The target is a YokE-like PH domain-containing protein from Alkalicoccobacillus, possibly a single domain of it: MNTFKEQVAPLGKTYLLVYSKHLETLQSLLDSDENILTIGAQSIKRNRIFAITESRLIIVTFDGKGKEHQIFEQDKIQNIRVKPKMLYYDVSFNYNEEKYNYFPEEGIKLFSPITGSEVHN

The starting design is an 89-residue minibinder: SKEELMKKIRKVFEEILEVLEEKEKALKEKGEEEDAEEVKEMRDFLLSILEEIFEKVREGKITEDDLKEILKDAKKYKRKIRRKKRELQ

Predicted structure:
């Protein structure tokens, strides 16, 4: 029932402005009936927006190094680890036997739909 | 007014940057050069955000209510980063 605008609002006004192009791409990647459960950002190393939906993890990258996106089926993500660091969380997982590593700012809250951890602000 | 809010936003950003500068210095003293570089990257990112916000205000693209929300975001981030600074002693 929530609109896209309402679903991404947890990023806060500042990041909605800064990541507006990422969010446009994210919106275009969603199916019409697909809902964002959690949303997050990475601002170190690369500039990325993360969305976890009922079925997928969608990552949009747009910075001086390029534009790209990656889509992971949630049920195929294995061995997820979320390690706190000073400015971000060091998140890794396996997908189709390849290892992926990302550095979102609120990794525990962001990945809670997959890990089942309680949301902590 | 927008000018008063912009002054407050700048001050909060400057306070955040001070905390990050202290963290960067401490990491360098411990020999953690990669982590220190990450902190520097965050400082640069925050400066670029501040500049973008000011530019958009000049262009009339940011309302007074938007600035109030941006100030709230900045204060929240400042509290978060001060808590993490203490944890990393």
């Amino acid at each position: 029932m929530n609109t896209f605008k309402e679903q991404v609002a947890p990023l806060g006004k500042t990041y909605l402005l800064v990541y507006s192009k990422h969010l446009e791409t994210l919106q275009s990647l969603l199916d019409s009936d697909e809902n964002i459960l959690t949303i997050g950002a990475q601002s170190i190393k690369r500039n990325r927006i993360f969305a976890i939906t009922e079925s997928r993890l969608i990552i949009v990258t747009f910075d001086g190094k390029g534009k790209e996106h990656q889509i992971f089926e949630q049920d195929k993500i294995q061995n997820i680890r979320v390690k706190p660091k000073m400015l971000y969380y060091d998140v890794s997982f396996n997908y189709n036997e390849e290892k992926y590593n990302y550095f979102p700012e609120e990794g525990i809250k962001l990945f809670s739909p997959i890990t089942g951890s309680e949301v902590h602000n | 007014s927008k000018e008063e809010l912009m002054k407050k936003i700048r001050k909060v950003f400057e306070e955040i940057l001070e905390v990050l500068e202290e963290k960067e210095k401490a990491l360098k003293e411990k020999g953690e050069e990669e982590d220190a570089e990450e902190v520097k990257e965050m400082r640069d990112f925050l400066l670029s955000i501040l500049e973008e916000i000011f530019e958009k205000v000049r262009e009339g693209k940011i309302t007074e209510d938007d600035l109030k929300e941006i100030l709230k975001d900045a204060k929240k981030y400042k509290r978060k980063i001060r808590r993490k600074k203490r944890e990393l002693q």

The site takes in target residues Gly12 to Tyr19, largely helical, and target loops around Ile44, Met86 and Glu106. The binder faces it mainly with helices 2 and 3. All structures and binding effects here are computed, with no experimental test behind them. Each candidate carries mutations in the binder and is compared with the template, the best design so far.

We begin with p.Lys23Gln, p.Val39Ala, p.Glu52Gln and p.Ile70Ala. Binder Lys23 and Val39 rest against target Met86, Val39 also meets target Leu87, and Glu52 and Ile70 lie by target Leu17. Does this candidate at least match the template? No, it is predicted to fall far short. No reliable bound arrangement emerges, so lost hydrophobic packing is only a guess at the cause.

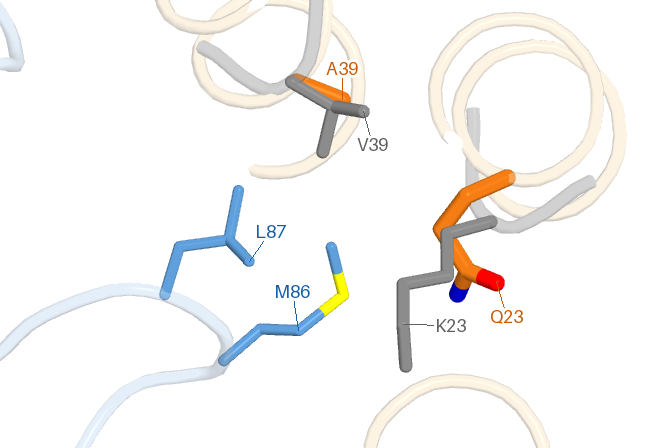
Binder p.Val39Ala and p.Lys23Gln with target Met86 and Leu87, with old side chains gray, new ones orange and target residues blue. Throughout, dashed lines are the polar contacts of just the one model drawn; only those that persist from model to model count as bonds in the text.

Next come p.Ile49Leu, p.Glu52Asp, p.Ile53Met and p.Tyr77Lys. Binder Ile49 touches target Val18, Glu52 grazes target Leu17 and Val18, Ile53 has no lasting partner, and Tyr77 brushes target Leu87. Do they strengthen binding? No, modelled binding gets much weaker. Leu49 adds target Thr14 and Tyr15, and Lys77 pairs with target Glu105, but binder Asp73 stops packing against target Thr14. New contacts may come at the expense of better ones.

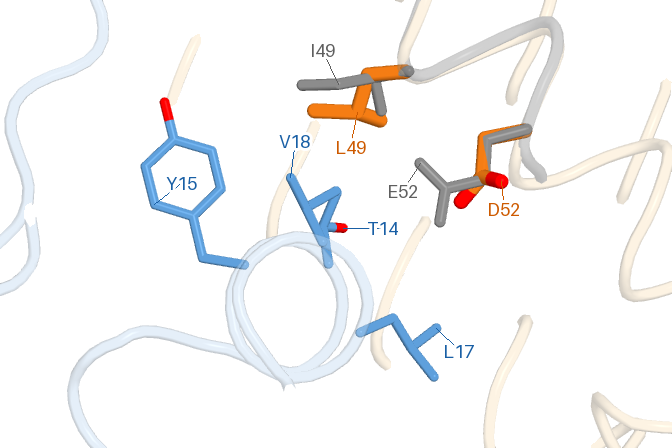
Binder p.Ile49Leu and p.Glu52Asp with target Thr14, Tyr15, Leu17 and Val18.

Consider p.Asp73Trp in helix 3. The aspartate hydrogen-bonds to target Thr14 and to the backbone of target Lys13 and Thr14. Might we expect poorer binding? Yes, poorer binding is expected. Tryptophan lies against target Thr14 and Tyr15, but this packing apparently cannot replace the hydrogen bonds. A carboxylate suits the start of a helix, where backbone NH groups need partners.

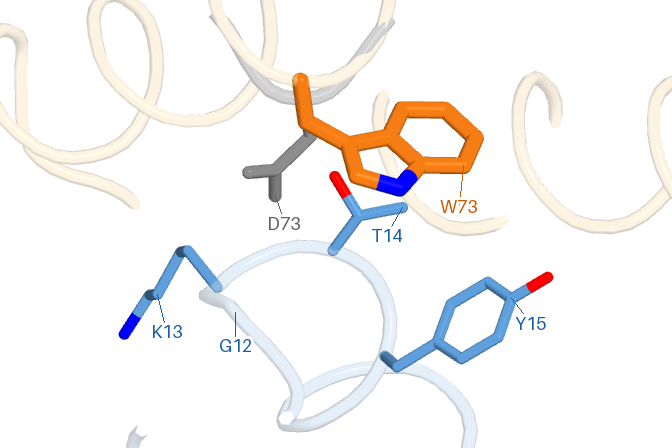
Binder p.Asp73Trp with target Gly12, Lys13, Thr14 and Tyr15.

Take p.Leu20Ile, p.Glu52Asp, p.Glu69Arg and p.Ile70Val. Binder Leu20 and Glu52 only skim the target, while Glu69 meets target Lys13 and Ile70 meets target Leu17. In short, what is the expected effect? Binding should diminish greatly. Arg69 stays against target Lys13, bringing like charges together, and the shorter Val70 scarcely reaches target Leu17. Either could contribute.

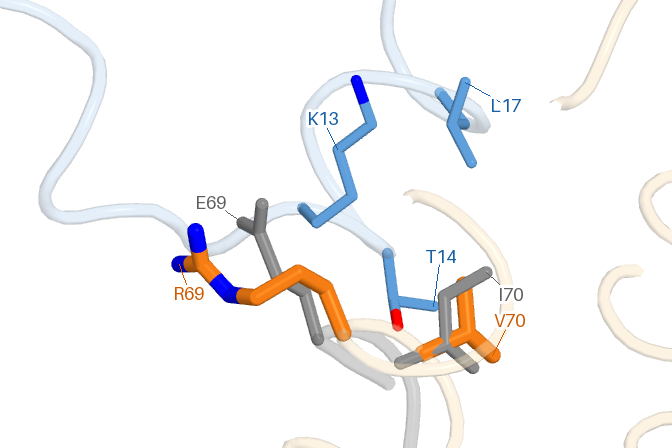
Binder p.Ile70Val and p.Glu69Arg with target Lys13, Thr14 and Leu17.

Now try p.Glu14Gly, p.Glu32Arg, p.Glu69Ala and p.Ile81Met. Binder Glu14 and Glu32 have no steady target partners, Glu69 touches target Lys13, and Ile81 grazes target Leu87. Does this candidate bind more tightly? No, predicted binding is essentially unchanged, and the template stays. Ala69 still touches target Lys13, and Met81 settles against target Leu87. The charge at position 69 seems dispensable.

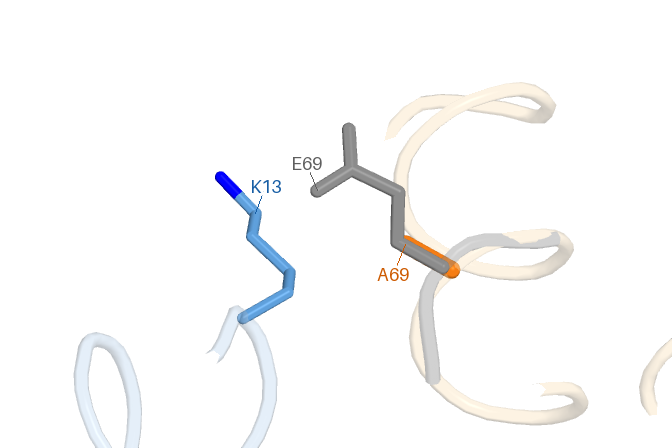
Binder p.Glu69Ala with target Lys13.

In helix 2, p.Glu41Lys replaces a glutamate that hydrogen-bonds to the backbone of target Lys45. Does it clear the bar set by the template? No, it is predicted to miss by a wide margin. Lys41 finds no stable contact. Its side chain cannot accept a hydrogen bond, and target Lys45 may also repel it.

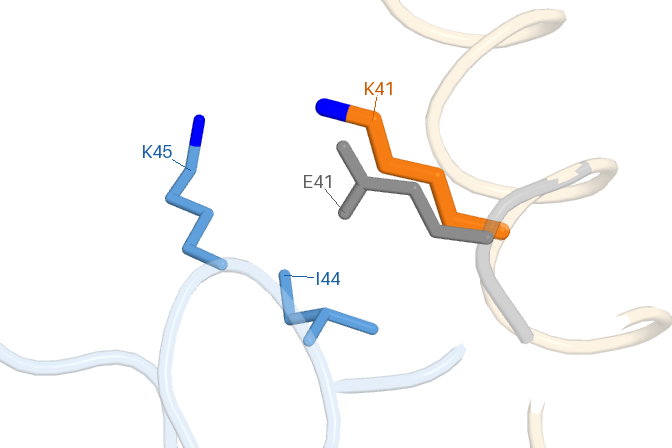
Binder p.Glu41Lys with target Ile44 and Lys45.

Suppose we combine p.Lys23Val, p.Glu38Val, p.Phe45Gly and p.Asp66Tyr. Binder Lys23 touches target Met86, and Glu38 forms a salt bridge with target Lys45 and a hydrogen bond with target Tyr88. Binder Phe45 covers target Tyr15, Val18, Tyr19 and Ser43, while Asp66 pairs with target Lys13. Is binding strengthened? No, it weakens in the model. Val38 keeps only packing against target Tyr88, and Gly45 gives up nearly everything the ring touched. Gains elsewhere, including Tyr66 against target Leu17, may soften those losses.

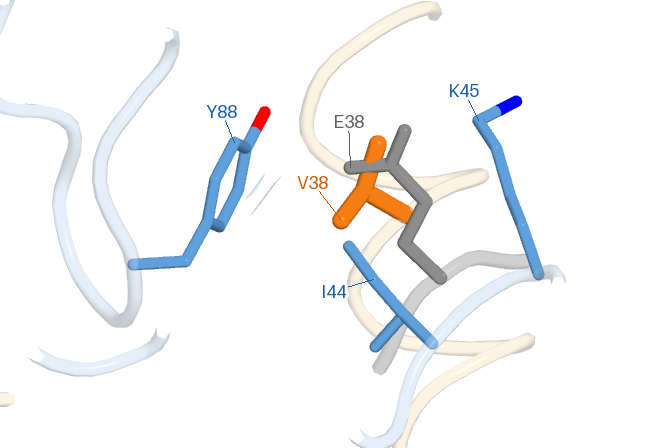
Binder p.Glu38Val with target Ile44, Lys45 and Tyr88.

Here p.Ile70Ala comes alone, trimming the helix 3 side chain that meets target Leu17. Should we expect it to bind more poorly? Yes, much poorer binding is expected. Ala70 merely grazes target Lys13 and Thr14, and binder Phe45 loses target Val18. Isoleucine's bulk probably helps seat the binder along the target helix.

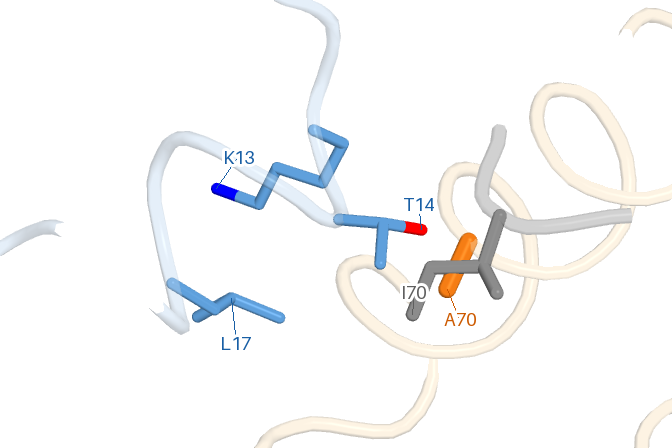
Binder p.Ile70Ala with target Lys13, Thr14 and Leu17.

Turn to p.Glu38Met, p.Phe45Met, p.Glu69Asp and p.Lys80Ser. The original residues engage, respectively, target Lys45 and Tyr88, the patch around target Val18, target Lys13 and target Glu106. What should happen to binding? It is expected to drop sharply. Met38 packs broadly, reaching target Phe103, but loses the polar bonds. Met45 retains only target Ser43, and Ser80 gives up the salt bridge to target Glu106. Any of these losses could matter.

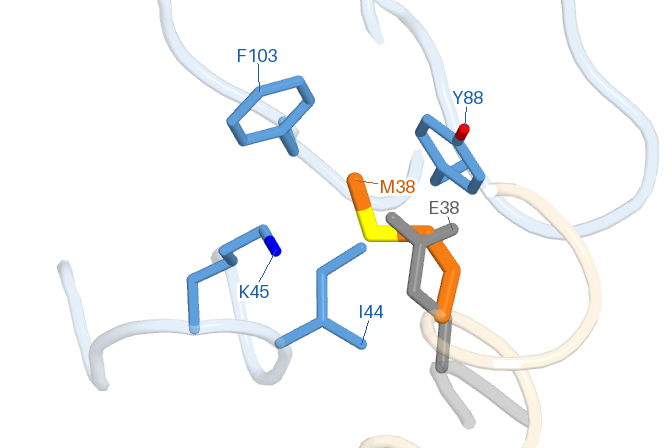
Binder p.Glu38Met with target Ile44, Lys45, Tyr88 and Phe103.

With p.Tyr77Met, we replace a helix 3 ring that just brushes target Leu87. Is binding any tighter than the template's? No, computed binding is about the same, and the mutation is not kept. Met77 has no persistent contact, suggesting that the ring's light touch contributes little.

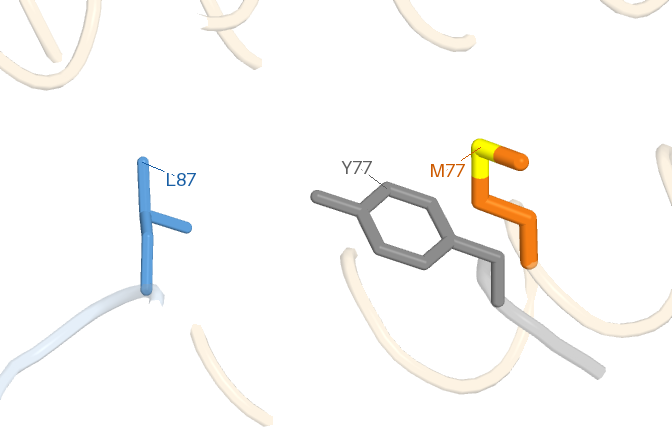
Binder p.Tyr77Met with target Leu87.

Another candidate carries p.Lys23Met, p.Glu38Trp, p.Asp73Ser and p.Ile81Asp. Binder Lys23 and Ile81 border target Met86 and Leu87, respectively, Glu38 bonds to target Lys45 and Tyr88, and Asp73 to target Lys13 and Thr14. Is it at least as good as the template? No, the prediction puts it far below. Trp38 reaches target Phe103 but makes no polar bonds, and Ser73 lets go of the target. Losing both sets of polar bonds is a plausible cause.

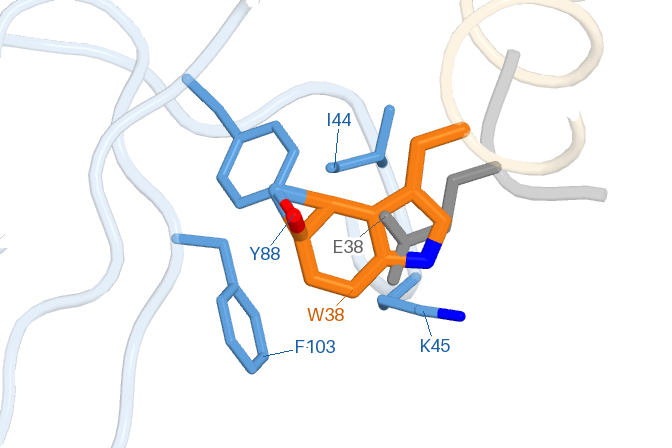
Binder p.Glu38Trp with target Ile44, Lys45, Tyr88 and Phe103.

Look at p.Leu27Trp, p.Glu38Gln, p.Ile49Thr and p.Ile53Thr. Binder Leu27 skims target Met86, Glu38 bonds to target Lys45 and Tyr88, Ile49 meets target Val18, and Ile53 has no regular target contact. Do these strengthen binding? No, predicted binding is far weaker. Trp27 rests on target Met86, and Gln38 keeps the hydrogen bond to target Tyr88 but loses the salt bridge. The missing charge may matter, and two threonines may also destabilize helix 2.

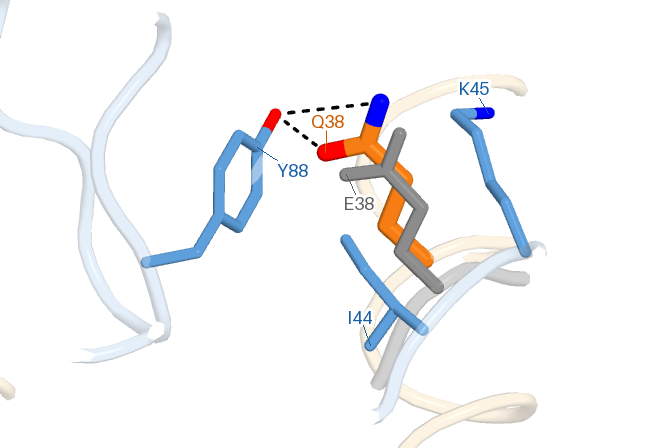
Binder p.Glu38Gln with target Ile44, Lys45 and Tyr88.

The single mutation p.Asp73Ala changes the residue bonded to target Lys13 and Thr14. Might binding be poorer? Yes, it is expected to be far poorer. Ala73 holds no contact, and the salt bridges to target Lys85 and Glu106 disappear. Alanine perhaps fares worse than tryptophan because it offers no packing in exchange for the hydrogen bonds.

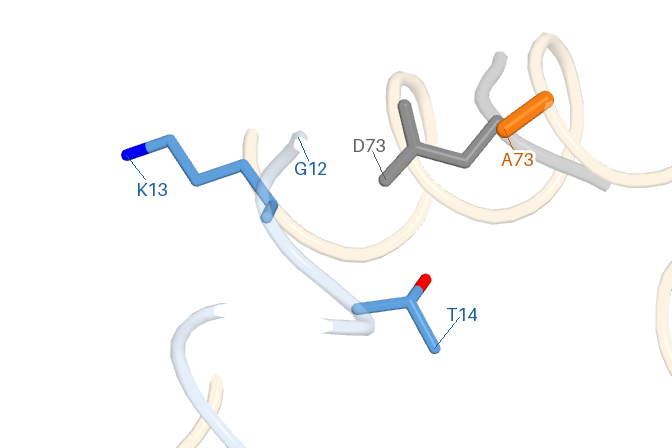
Binder p.Asp73Ala with target Gly12, Lys13 and Thr14.

With p.Tyr77Ile, we return to the ring that grazes target Leu87. What effect would you expect? Binding is predicted to diminish. Ile77, like Met77, has no steady target partner, so the contacts do not explain the difference. A beta-branched side chain may fit this helix less comfortably.

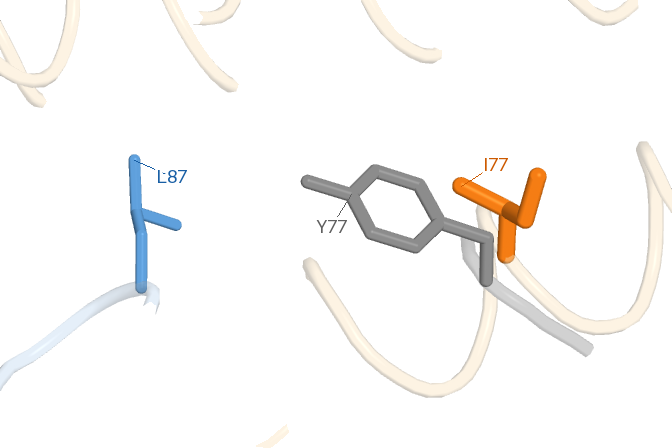
Binder p.Tyr77Ile with target Leu87.

Now consider p.Glu38Asp in helix 2. The glutamate lies against target Ile44 and Tyr88, hydrogen-bonds to that tyrosine and pairs with target Lys45. Does this candidate bind more tightly? Yes, it is predicted to, and it becomes the template. Asp38 keeps all the same interactions, so contacts alone do not explain the gain. A shorter acid may sacrifice less flexibility on binding.

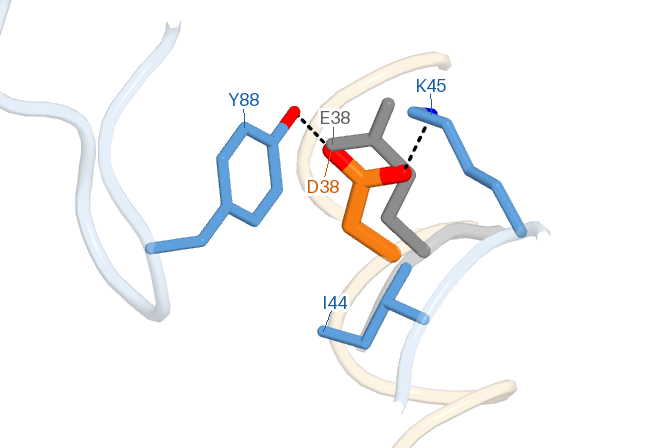
Binder p.Glu38Asp with target Ile44, Lys45 and Tyr88.

To that template we add p.Glu18Ala, p.Lys23Met, p.Glu41Gln and p.Glu52Leu. Binder Glu18 has no steady partner, and Lys23 now only skims target Met86. Binder Glu41 meets target Ile44 and the backbone of target Lys45, while Glu52 grazes target Leu17 and Val18. Does the candidate clear the bar? Yes, it is predicted to surpass it, and all four mutations are kept. Met23 rests on target Met86, Leu52 covers target Leu17 and Val18, and Gln41 preserves the glutamate's contacts. Binder Lys56 also reaches target Leu17. Better hydrophobic matching is a likely reason, though no single mutation can be credited.

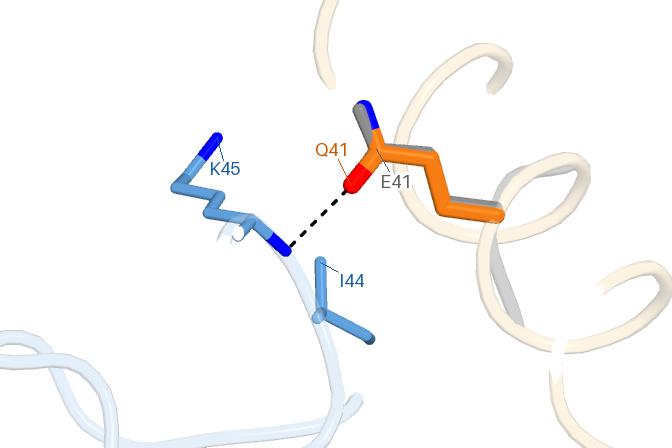
Binder p.Glu41Gln with target Ile44 and Lys45.

The best design overall carries p.Glu18Ala, p.Lys23Met, p.Glu38Asp, p.Glu41Gln and p.Glu52Leu, and is predicted to bind better than the start, with a confidently modelled interface: SKEELMKKIRKVFEEILAVLEEMEKALKEKGEEEDAEDVKQMRDFLLSILELIFEKVREGKITEDDLKEILKDAKKYKRKIRRKKRELQ

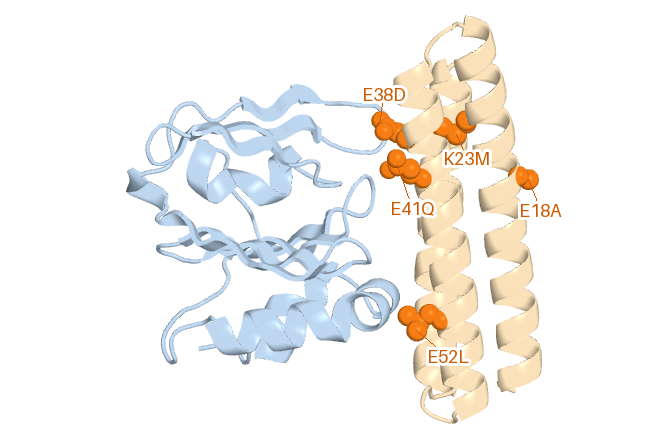
The whole final complex, with the target pale blue, the binder pale orange and side chains that differ from the start as orange spheres.

So what does this target want from a binder? The predictions favor aspartate at binder position 73, against target Lys13 and Thr14, and an acid at 38, preferably aspartate, for target Lys45 and Tyr88. At 41 they favor a hydrogen-bond acceptor for the backbone of target Lys45. They also favor keeping Ile70, although its contact with target Leu17 is not a steady feature of the final model. With evidence only from combined mutations, they lean toward Phe45, Ile49 and Leu52 along the target helix, and Met23 beside target Met86. They argue against lysine at 41, isoleucine at 77, shrinking position 70, and trading the acids at 38 and 73 for extra packing.